Side-chain preferences of a minibinder against a Myxococcota redoxin domain

An exposed arginine, set on a helix otherwise rich in valine and alanine, distinguished the binding site on this redoxin domain-containing protein from Myxococcota. An 88-residue minibinder was edited against the site, with each candidate built on and compared with the best design so far, the template. All structures and outcomes came from computational prediction and may not reflect real binding.

Target sequence: MSPDVQLDSTAGRRIRLSDHRGQVLVLFYEAKGHNQTNEGLKSECAKLVEQGALGGRFDVLGVADLKGLGFGPVKAVVKRAVTAVAKGYGVSIAMDFTGALQDRLGLEGGTSTVAVLDPSGELVFQRSGALDAHDIERFYTIVGGCLGRPDFALPTAA

Starting binder sequence: SKTKEELSEELEETIEELFKGVKILKKMSKDISEKTKEKIREELEELRELVEKAVENNASIEELKKVLDQIDDYFKFAGEQFFGRGFF

Predicted starting complex, target first:
Amino acid sequence: MSPDVQLDSTAGRRIRLSDHRGQVLVLFYEAKGHNQTNEGLKSECAKLVEQGALGGRFDVLGVADLKGLGFGPVKAVVKRAVTAVAKGYGVSIAMDFTGALQDRLGLEGGTSTVAVLDPSGELVFQRSGALDAHDIERFYTIVGGCLGRPDFALPTAA
Amino acid sequence: SKTKEELSEELEETIEELFKGVKILKKMSKDISEKTKEKIREELEELRELVEKAVENNASIEELKKVLDQIDDYFKFAGEQFFGRGFF
């Protein structure tokens, strides 16, 4: 049984990992100060989702690593602050105040972690820090394999 | 819809919770300059004064809602200082 994690989101509803079964899901799990580390890859993945080229078989979820900030008045302020920023940029992100997603998937916290879940919910790729060219090539290969598209490549800016 | 009394109470509670949370967050945030922390504090003090005056002056529901909008603006400002932009 794949772990099912529920997280609050900035859109005012809870996000469940099980809702993404049947999709390749790319997770951007980012702590304070690390949200720009893989901005290029994040932007390319978002373009793929918006263009609809993969027919809903591919999705992206941004998750704020807020572990340790889930207490008392701090949680209230952080939740409203992150929500206000996300709304200002027209995006929705999930918020992990407890490290539940780290624990269930074995993700590195306190950094920028890129992860891929296959359509069955299995973790098939994880890399922390800034992904180099080799990491990005491996990312493409794994995502393409999950989609049944061995020549898969993410679109790049013209 | 909320009464003036309910809105006034909500504003006062929100500002007090905000002060408590921001104070702790500033102490936890070693990557933020002292200049930025001072701006965070100054903006919050101005917001508190605005809430206090609105309540003391028996402000209309419309005026109280404008103060709520300014609180939302402050949350965006504070969020950008504590957490940065690139969220997705």

The arginine, target Arg80, initially formed a salt bridge with binder Asp72. The binder's first helix lay against target Pro73, Val74 and Val77, its third helix covered target Ala81, Ala84 and Val85, and its C-terminal loop reached target Lys42 and Tyr89. All edits below refer to binder positions.

Predicted affinity for the first candidate, I71M with K76F, went up. Both edits lay in the third helix. Met71 packed against target Arg80, which isoleucine had only grazed. Phe76 kept the lysine's contact with target Ala84 and added Val85, Gly88 and Tyr89, a largely nonpolar surface that plausibly suited a ring better than a charged chain. Both edits entered the template.

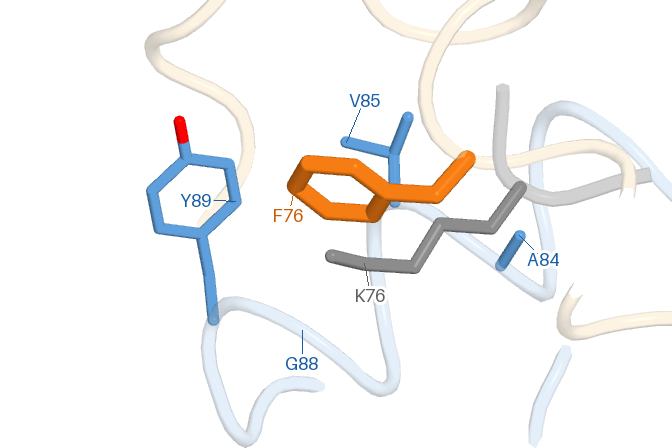
K76F beside target Ala84, Val85, Gly88 and Tyr89, with the old side chain in gray, the new one in orange and target residues in blue. Dashes in these pictures mark polar contacts in a single prediction; a bond that most other predictions lack is treated as absent in the text.

For L18F, L68Q and D72L together, the predicted binding outlook was strongly negative. In the first helix, Leu18 had contacted target Ala76, Val77 and Arg80, whereas Phe18 met Pro73, Val74 and Val77 in a shifted pose. In the third helix, Gln68 lost a faint contact with target Arg80, and Leu72 could not retain the salt bridge to it. Added bulk and lost charge pairing may both have contributed.

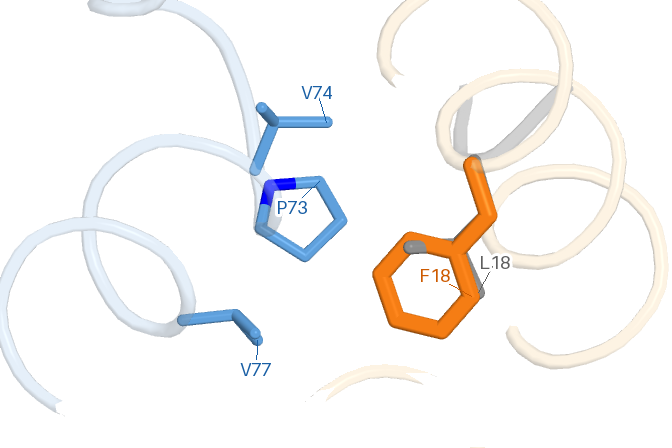
L18F with target Pro73, Val74 and Val77, the old binder superimposed on the new pose.

With K20Q and F82D in place, predicted binding fell sharply, and no reliable pose emerged. Lys20 in the first helix had rested on target Pro73, while Phe82 in the third had only brushed target Lys32 and Gly33. These modest contacts did not account for so large a loss.

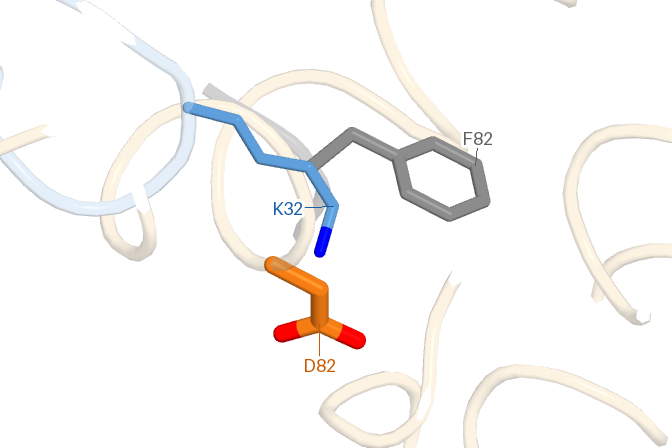
F82D near target Lys32, with the variant superimposed on the earlier pose.

T14Y was predicted to be a major setback. Thr14 in the first helix had scarcely reached target Arg80, and the tyrosine both packed against it and hydrogen-bonded to it. However, binder Phe75 lost its contact with target Val77, suggesting that the large ring gained its contacts at the expense of neighboring packing.

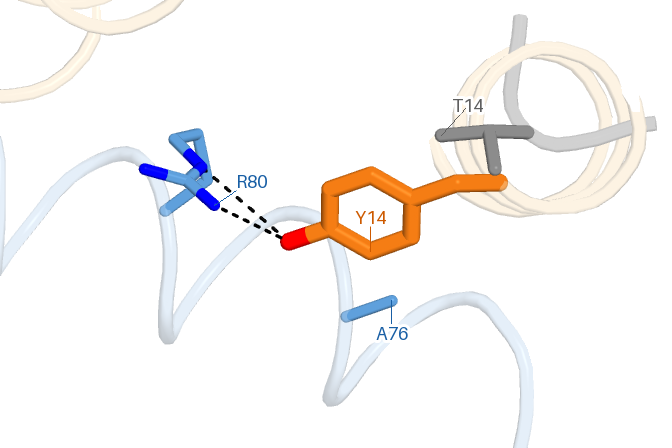
T14Y beside target Ala76 and Arg80.

Predicted affinity for the R85H and G86N variant, edited in the C-terminal loop, went down. Arg85 had packed on target Tyr89 and made a backbone hydrogen bond to Gln36, but histidine only skimmed them. The backbone hydrogen bond at position 86 moved from target Lys42 to Asn35, and binder Gly84 lost its own bond to Asn35. Replacing the flexible glycine may have reshaped the loop.

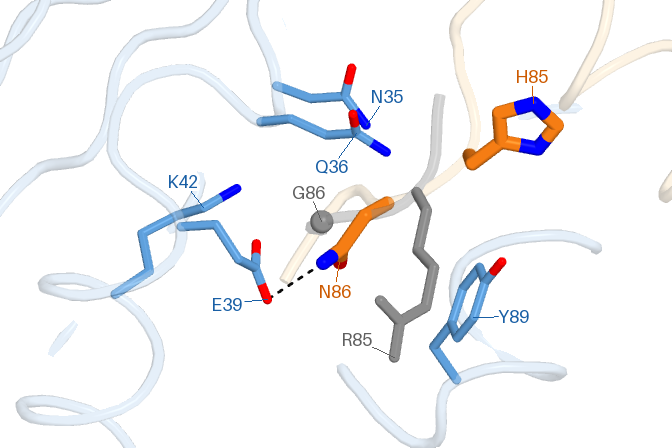
G86N and R85H among target Asn35, Gln36, Glu39, Lys42 and Tyr89.

The modelled binding outlook for F82D combined with R85H was very poor. The template's loop contacts with target Gln36 and Tyr89 gave way to a complex that could not be placed with confidence. Both candidates carrying F82D had now lost a defined pose, whereas R85H with G86N had kept one. This implicated the aspartate, perhaps because the phenylalanine supported the binder's own fold, although F82D was not tested alone.

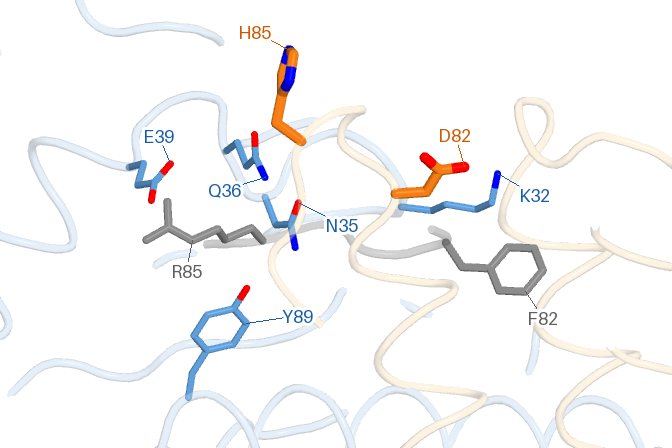
R85H and F82D superimposed on the earlier pose, with target Lys32, Asn35, Gln36, Glu39 and Tyr89.

With R85K in place, predicted binding rose. Lysine preserved the loop's positive charge but gave up the packing on target Tyr89, and its backbone bonded to target Asn35 instead of Gln36. Binder Gly84 lost its bond to Asn35. The contacts offered no clear reason for the gain. R85K was carried forward.

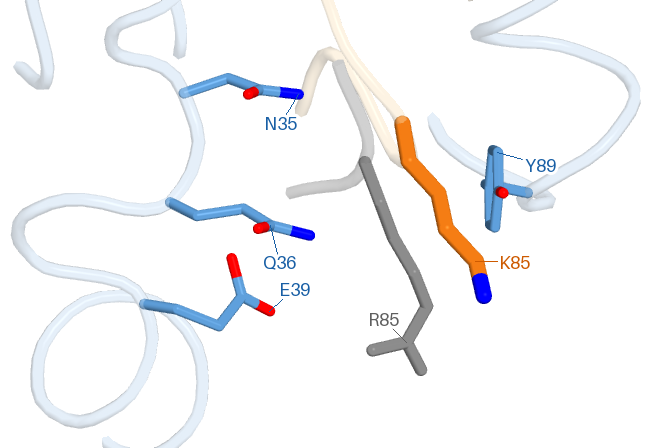
R85K with target Asn35, Gln36, Glu39 and Tyr89.

G79A was expected to weaken binding considerably. The added methyl group in the third helix packed on target Ala81, which glycine had barely reached. Meanwhile, binder Phe76 lost target Gly88, binder Phe83 lost target Val82, and binder Glu80 lost a hydrogen bond to target Tyr89. In this template, even a methyl group may have altered how the helix sat.

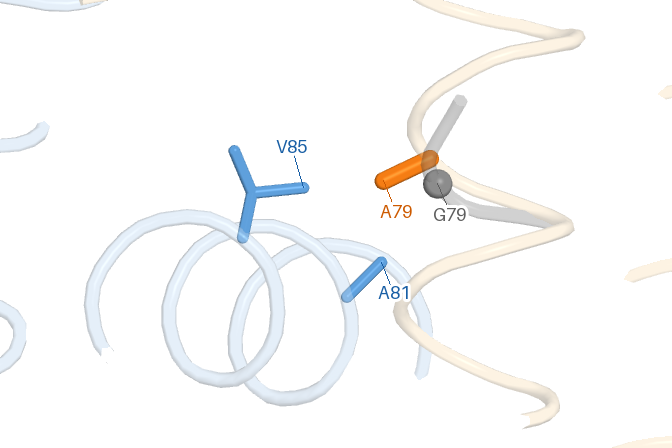
G79A facing target Ala81 and Val85.

Predicted affinity for the F76H and F87P variant stayed about the same. His76 kept target Ala84 and Val85 but not Gly88 or Tyr89. In the loop, Phe87 had packed on target Ala64, Val82, Val85 and Ile93, whereas proline lay against Tyr89 and made a backbone hydrogen bond to Lys42. The new loop contacts may have offset the losses. Neither edit was retained from this candidate.

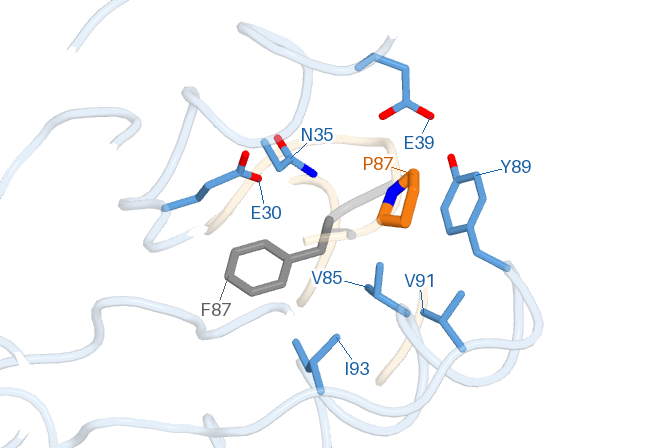
F87P with target Glu30, Asn35, Glu39, Val85, Tyr89, Val91 and Ile93.

For F76Q, the predicted binding outlook was negative. Like histidine, glutamine reached target Ala84 and Val85 but lost Gly88 and Tyr89, and the hydrogen bond from binder Glu80 to target Tyr89 disappeared. This single edit supported the inference that a broad nonpolar ring suited this part of the target helix.

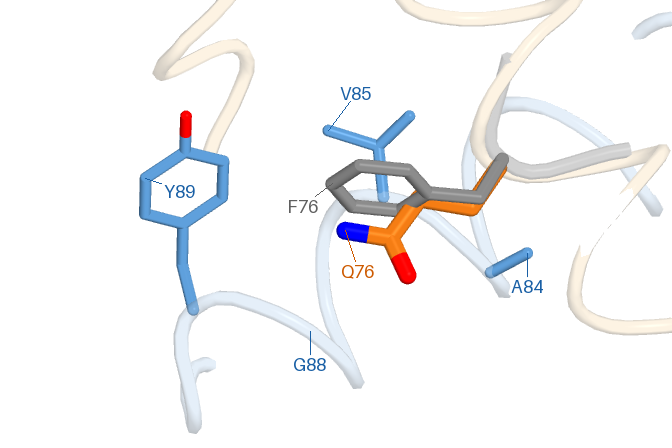
F76Q beside target Ala84, Val85, Gly88 and Tyr89.

With E17H, K20I and G79A in place, modelled binding fell steeply. In the first helix, histidine loosened the glutamate's packing on target Pro73 and Ala76, while Ile20 maintained the contact with Pro73. Ala79 again met target Ala81, and the binder again lost contacts with target Gly88 and Tyr89. Because G79A alone had been costly in this template, the other edits could not be judged.

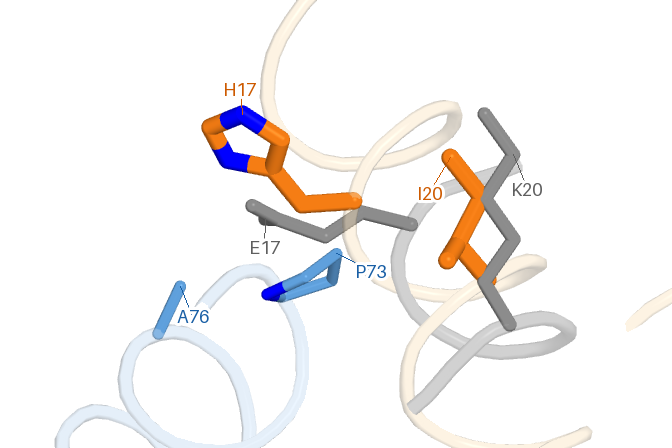
E17H and K20I next to target Pro73 and Ala76.

The combination of K23P, G79A and F87P was predicted to be an improvement. Position 23 in the first helix made no lasting target contact as either lysine or proline. Ala79 packed on target Ala81, and Pro87 again exchanged the phenylalanine's nonpolar contacts for target Tyr89 and a backbone bond to Lys42. Elsewhere, binder Thr14 gained a hydrogen bond to target Arg80, binder Asp72 paired with target Lys87, and binder Gly84 recovered its bond to target Asn35. The prolines may have adjusted the backbone enough to accommodate Ala79, but no edit could be credited individually. All three entered the template.

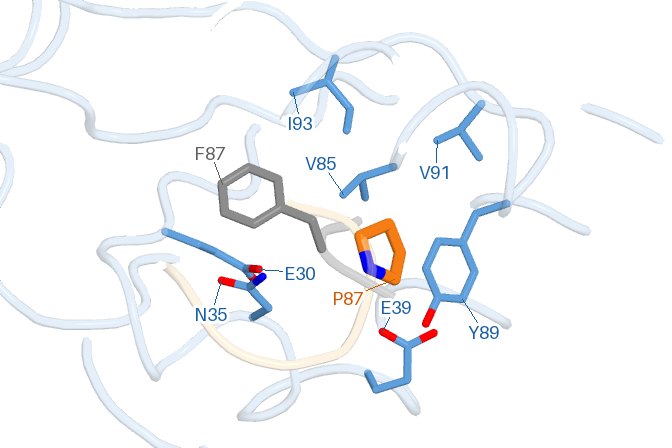
F87P among target Glu30, Asn35, Glu39, Val85, Tyr89, Val91 and Ile93.

Predicted affinity for the L18G, G21M and D31E variant went down markedly. In the first helix, Gly18 gave up the leucine's contact with target Val77, which Met21 now covered. The loop residue Glu31 preserved the salt bridge to target Lys32. The binder also lost contacts with target Phe71, Pro73 and Arg80, suggesting that relocating the bulk had unseated the helix.

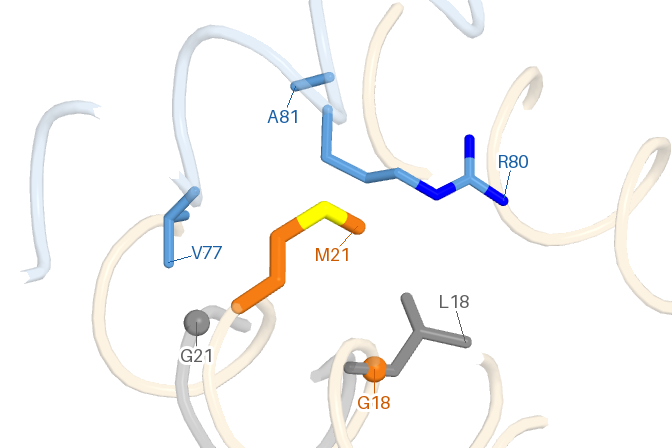
G21M and L18G with target Val77, Arg80 and Ala81, the old binder superimposed on the new pose.

The predicted binding outlook for K20M was neutral. Methionine rested on target Pro73 as lysine had, so the contact probably depended on the aliphatic chain rather than the charge. The template kept Lys20.

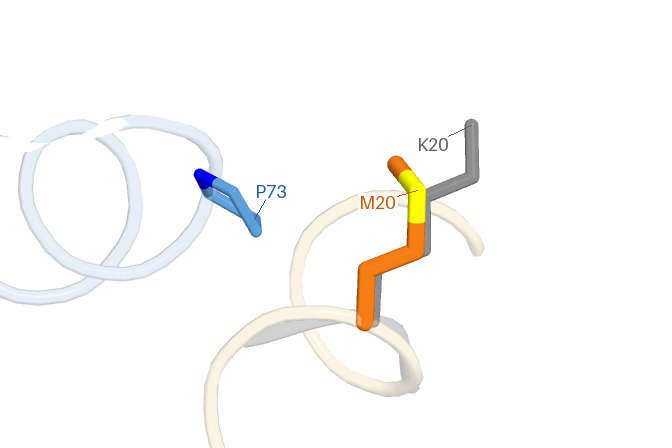
K20M against target Pro73.

With F75L, F83W and K85A in place, predicted binding fell. In the third helix, the smaller Leu75 kept target Arg80 and Ala81 but lost Val77. Trp83 gained target Ala81 but lost Leu66 and the backbone hydrogen bond to Gly33. Ala85 removed only a marginal loop contact with target Gln36. The two phenylalanines probably fitted their sites better, although neither was tested separately.

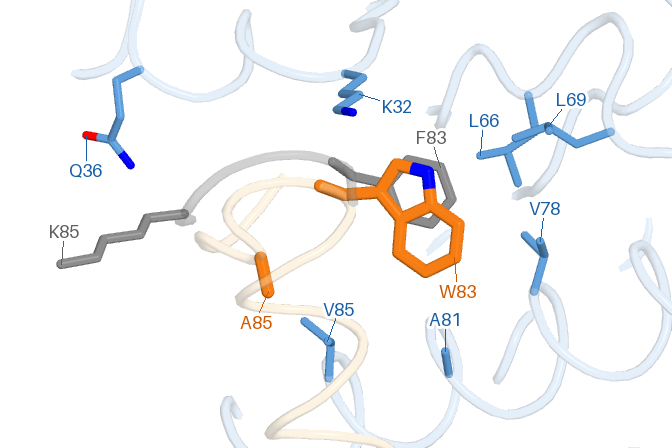
F83W and K85A with target Lys32, Gln36, Leu66, Leu69, Val78, Ala81 and Val85.

F88W was likely a wash for predicted binding. The terminal phenylalanine had packed on target Glu30, Asn35, Ala64, Val82 and Ile93. Tryptophan added target Val63, Val85 and a hydrogen bond to the Glu30 backbone, while binder Gly84 lost its bond to target Asn35. The pocket appeared to accept either ring, and Phe88 was kept.

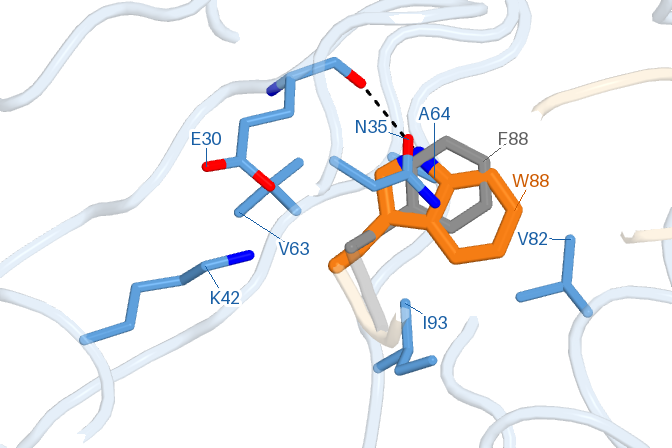
F88W among target Glu30, Asn35, Lys42, Val63, Ala64, Val82 and Ile93.

Predicted affinity for the L18Y, F83L and G86S variant dropped substantially. Tyr18 packed on target Arg80 instead of Val77. Leu83 only grazed the site that phenylalanine had filled between target Lys32, Leu66, Leu69 and Val78. Ser86 lost the glycine's backbone bonds to target Asn35 and Tyr89, and neighboring loop bonds also disappeared. An underfilled pocket and a distorted loop were both plausible causes.

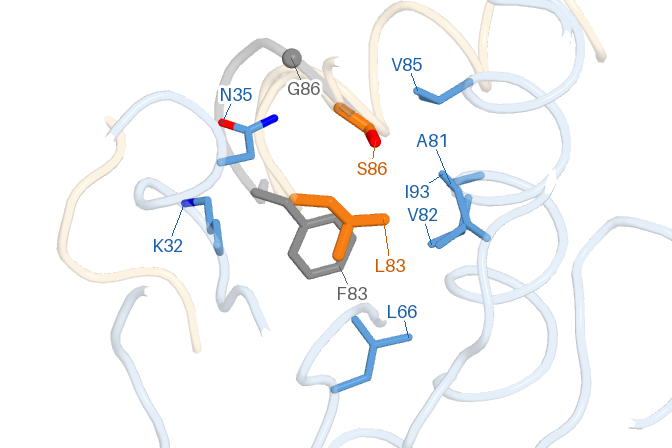
F83L and G86S with target Lys32, Asn35, Leu66, Ala81, Val82, Val85 and Ile93.

For E80R, the modelled binding outlook was strongly negative. Binder Glu80 in the third helix had only lightly touched target Tyr89, and arginine found no stable partner. The contacts did not explain the size of the loss, though the charge reversal may have been unfavorable against a site bearing several basic residues.

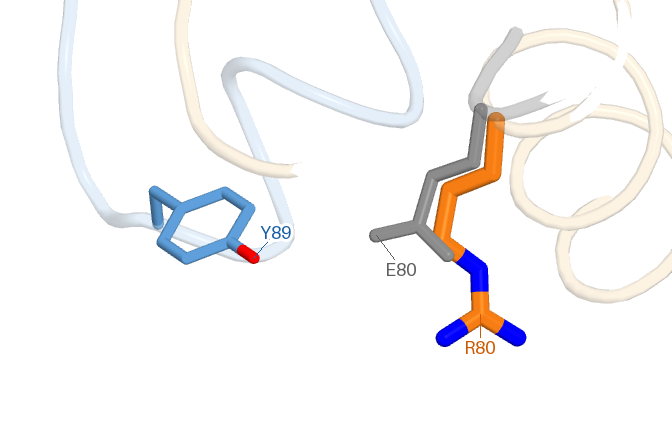
E80R near target Tyr89.

The best design carried K23P, I71M, K76F, G79A, R85K and F87P. It had a confidently modelled interface and was predicted to bind far better than the starting design.

Final binder sequence: SKTKEELSEELEETIEELFKGVPILKKMSKDISEKTKEKIREELEELRELVEKAVENNASIEELKKVLDQMDDYFFFAAEQFFGKGPF

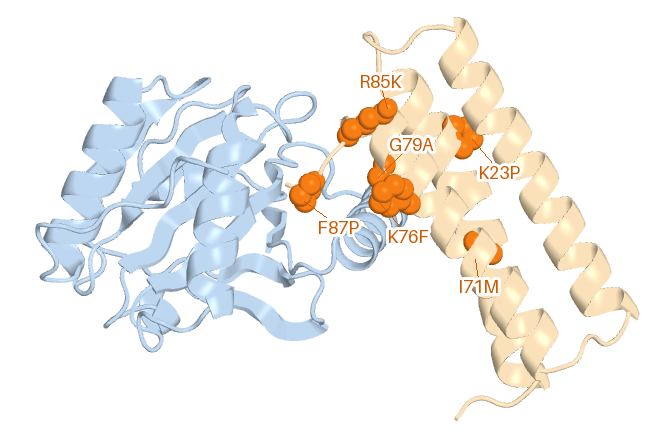
The final complex, with the target in pale blue, the binder in pale orange and side chains that differ from the start as orange spheres.

Overall, the predictions favored nonpolar side chains of matched size along the target helix: binder Leu18 and Phe75 on target Val77, binder Ile24, Leu25 and Met28 across target Leu69, Phe71, Val74 and Val78, and binder Phe76 over target Ala84, Val85 and Tyr89. They also favored phenylalanine at binder position 83 and either phenylalanine or tryptophan at 88, while lysine and methionine served equally at 20. Binder Asp31 and Asp72 paired with target Lys32 and Lys87, and the small binder Thr14 hydrogen-bonded to target Arg80. The preferred binder loop kept Gly84 and Gly86 for backbone hydrogen bonds, with lysine at 85 and proline at 87. Alanine at binder position 79 was favored only alongside both proline edits.

The predictions argued against tyrosine at binder position 14, glutamine at 76 and arginine at 80. Less directly, since these edits came in combinations, they disfavored aspartate at 82 and replacing Leu18, Phe83 or Gly86.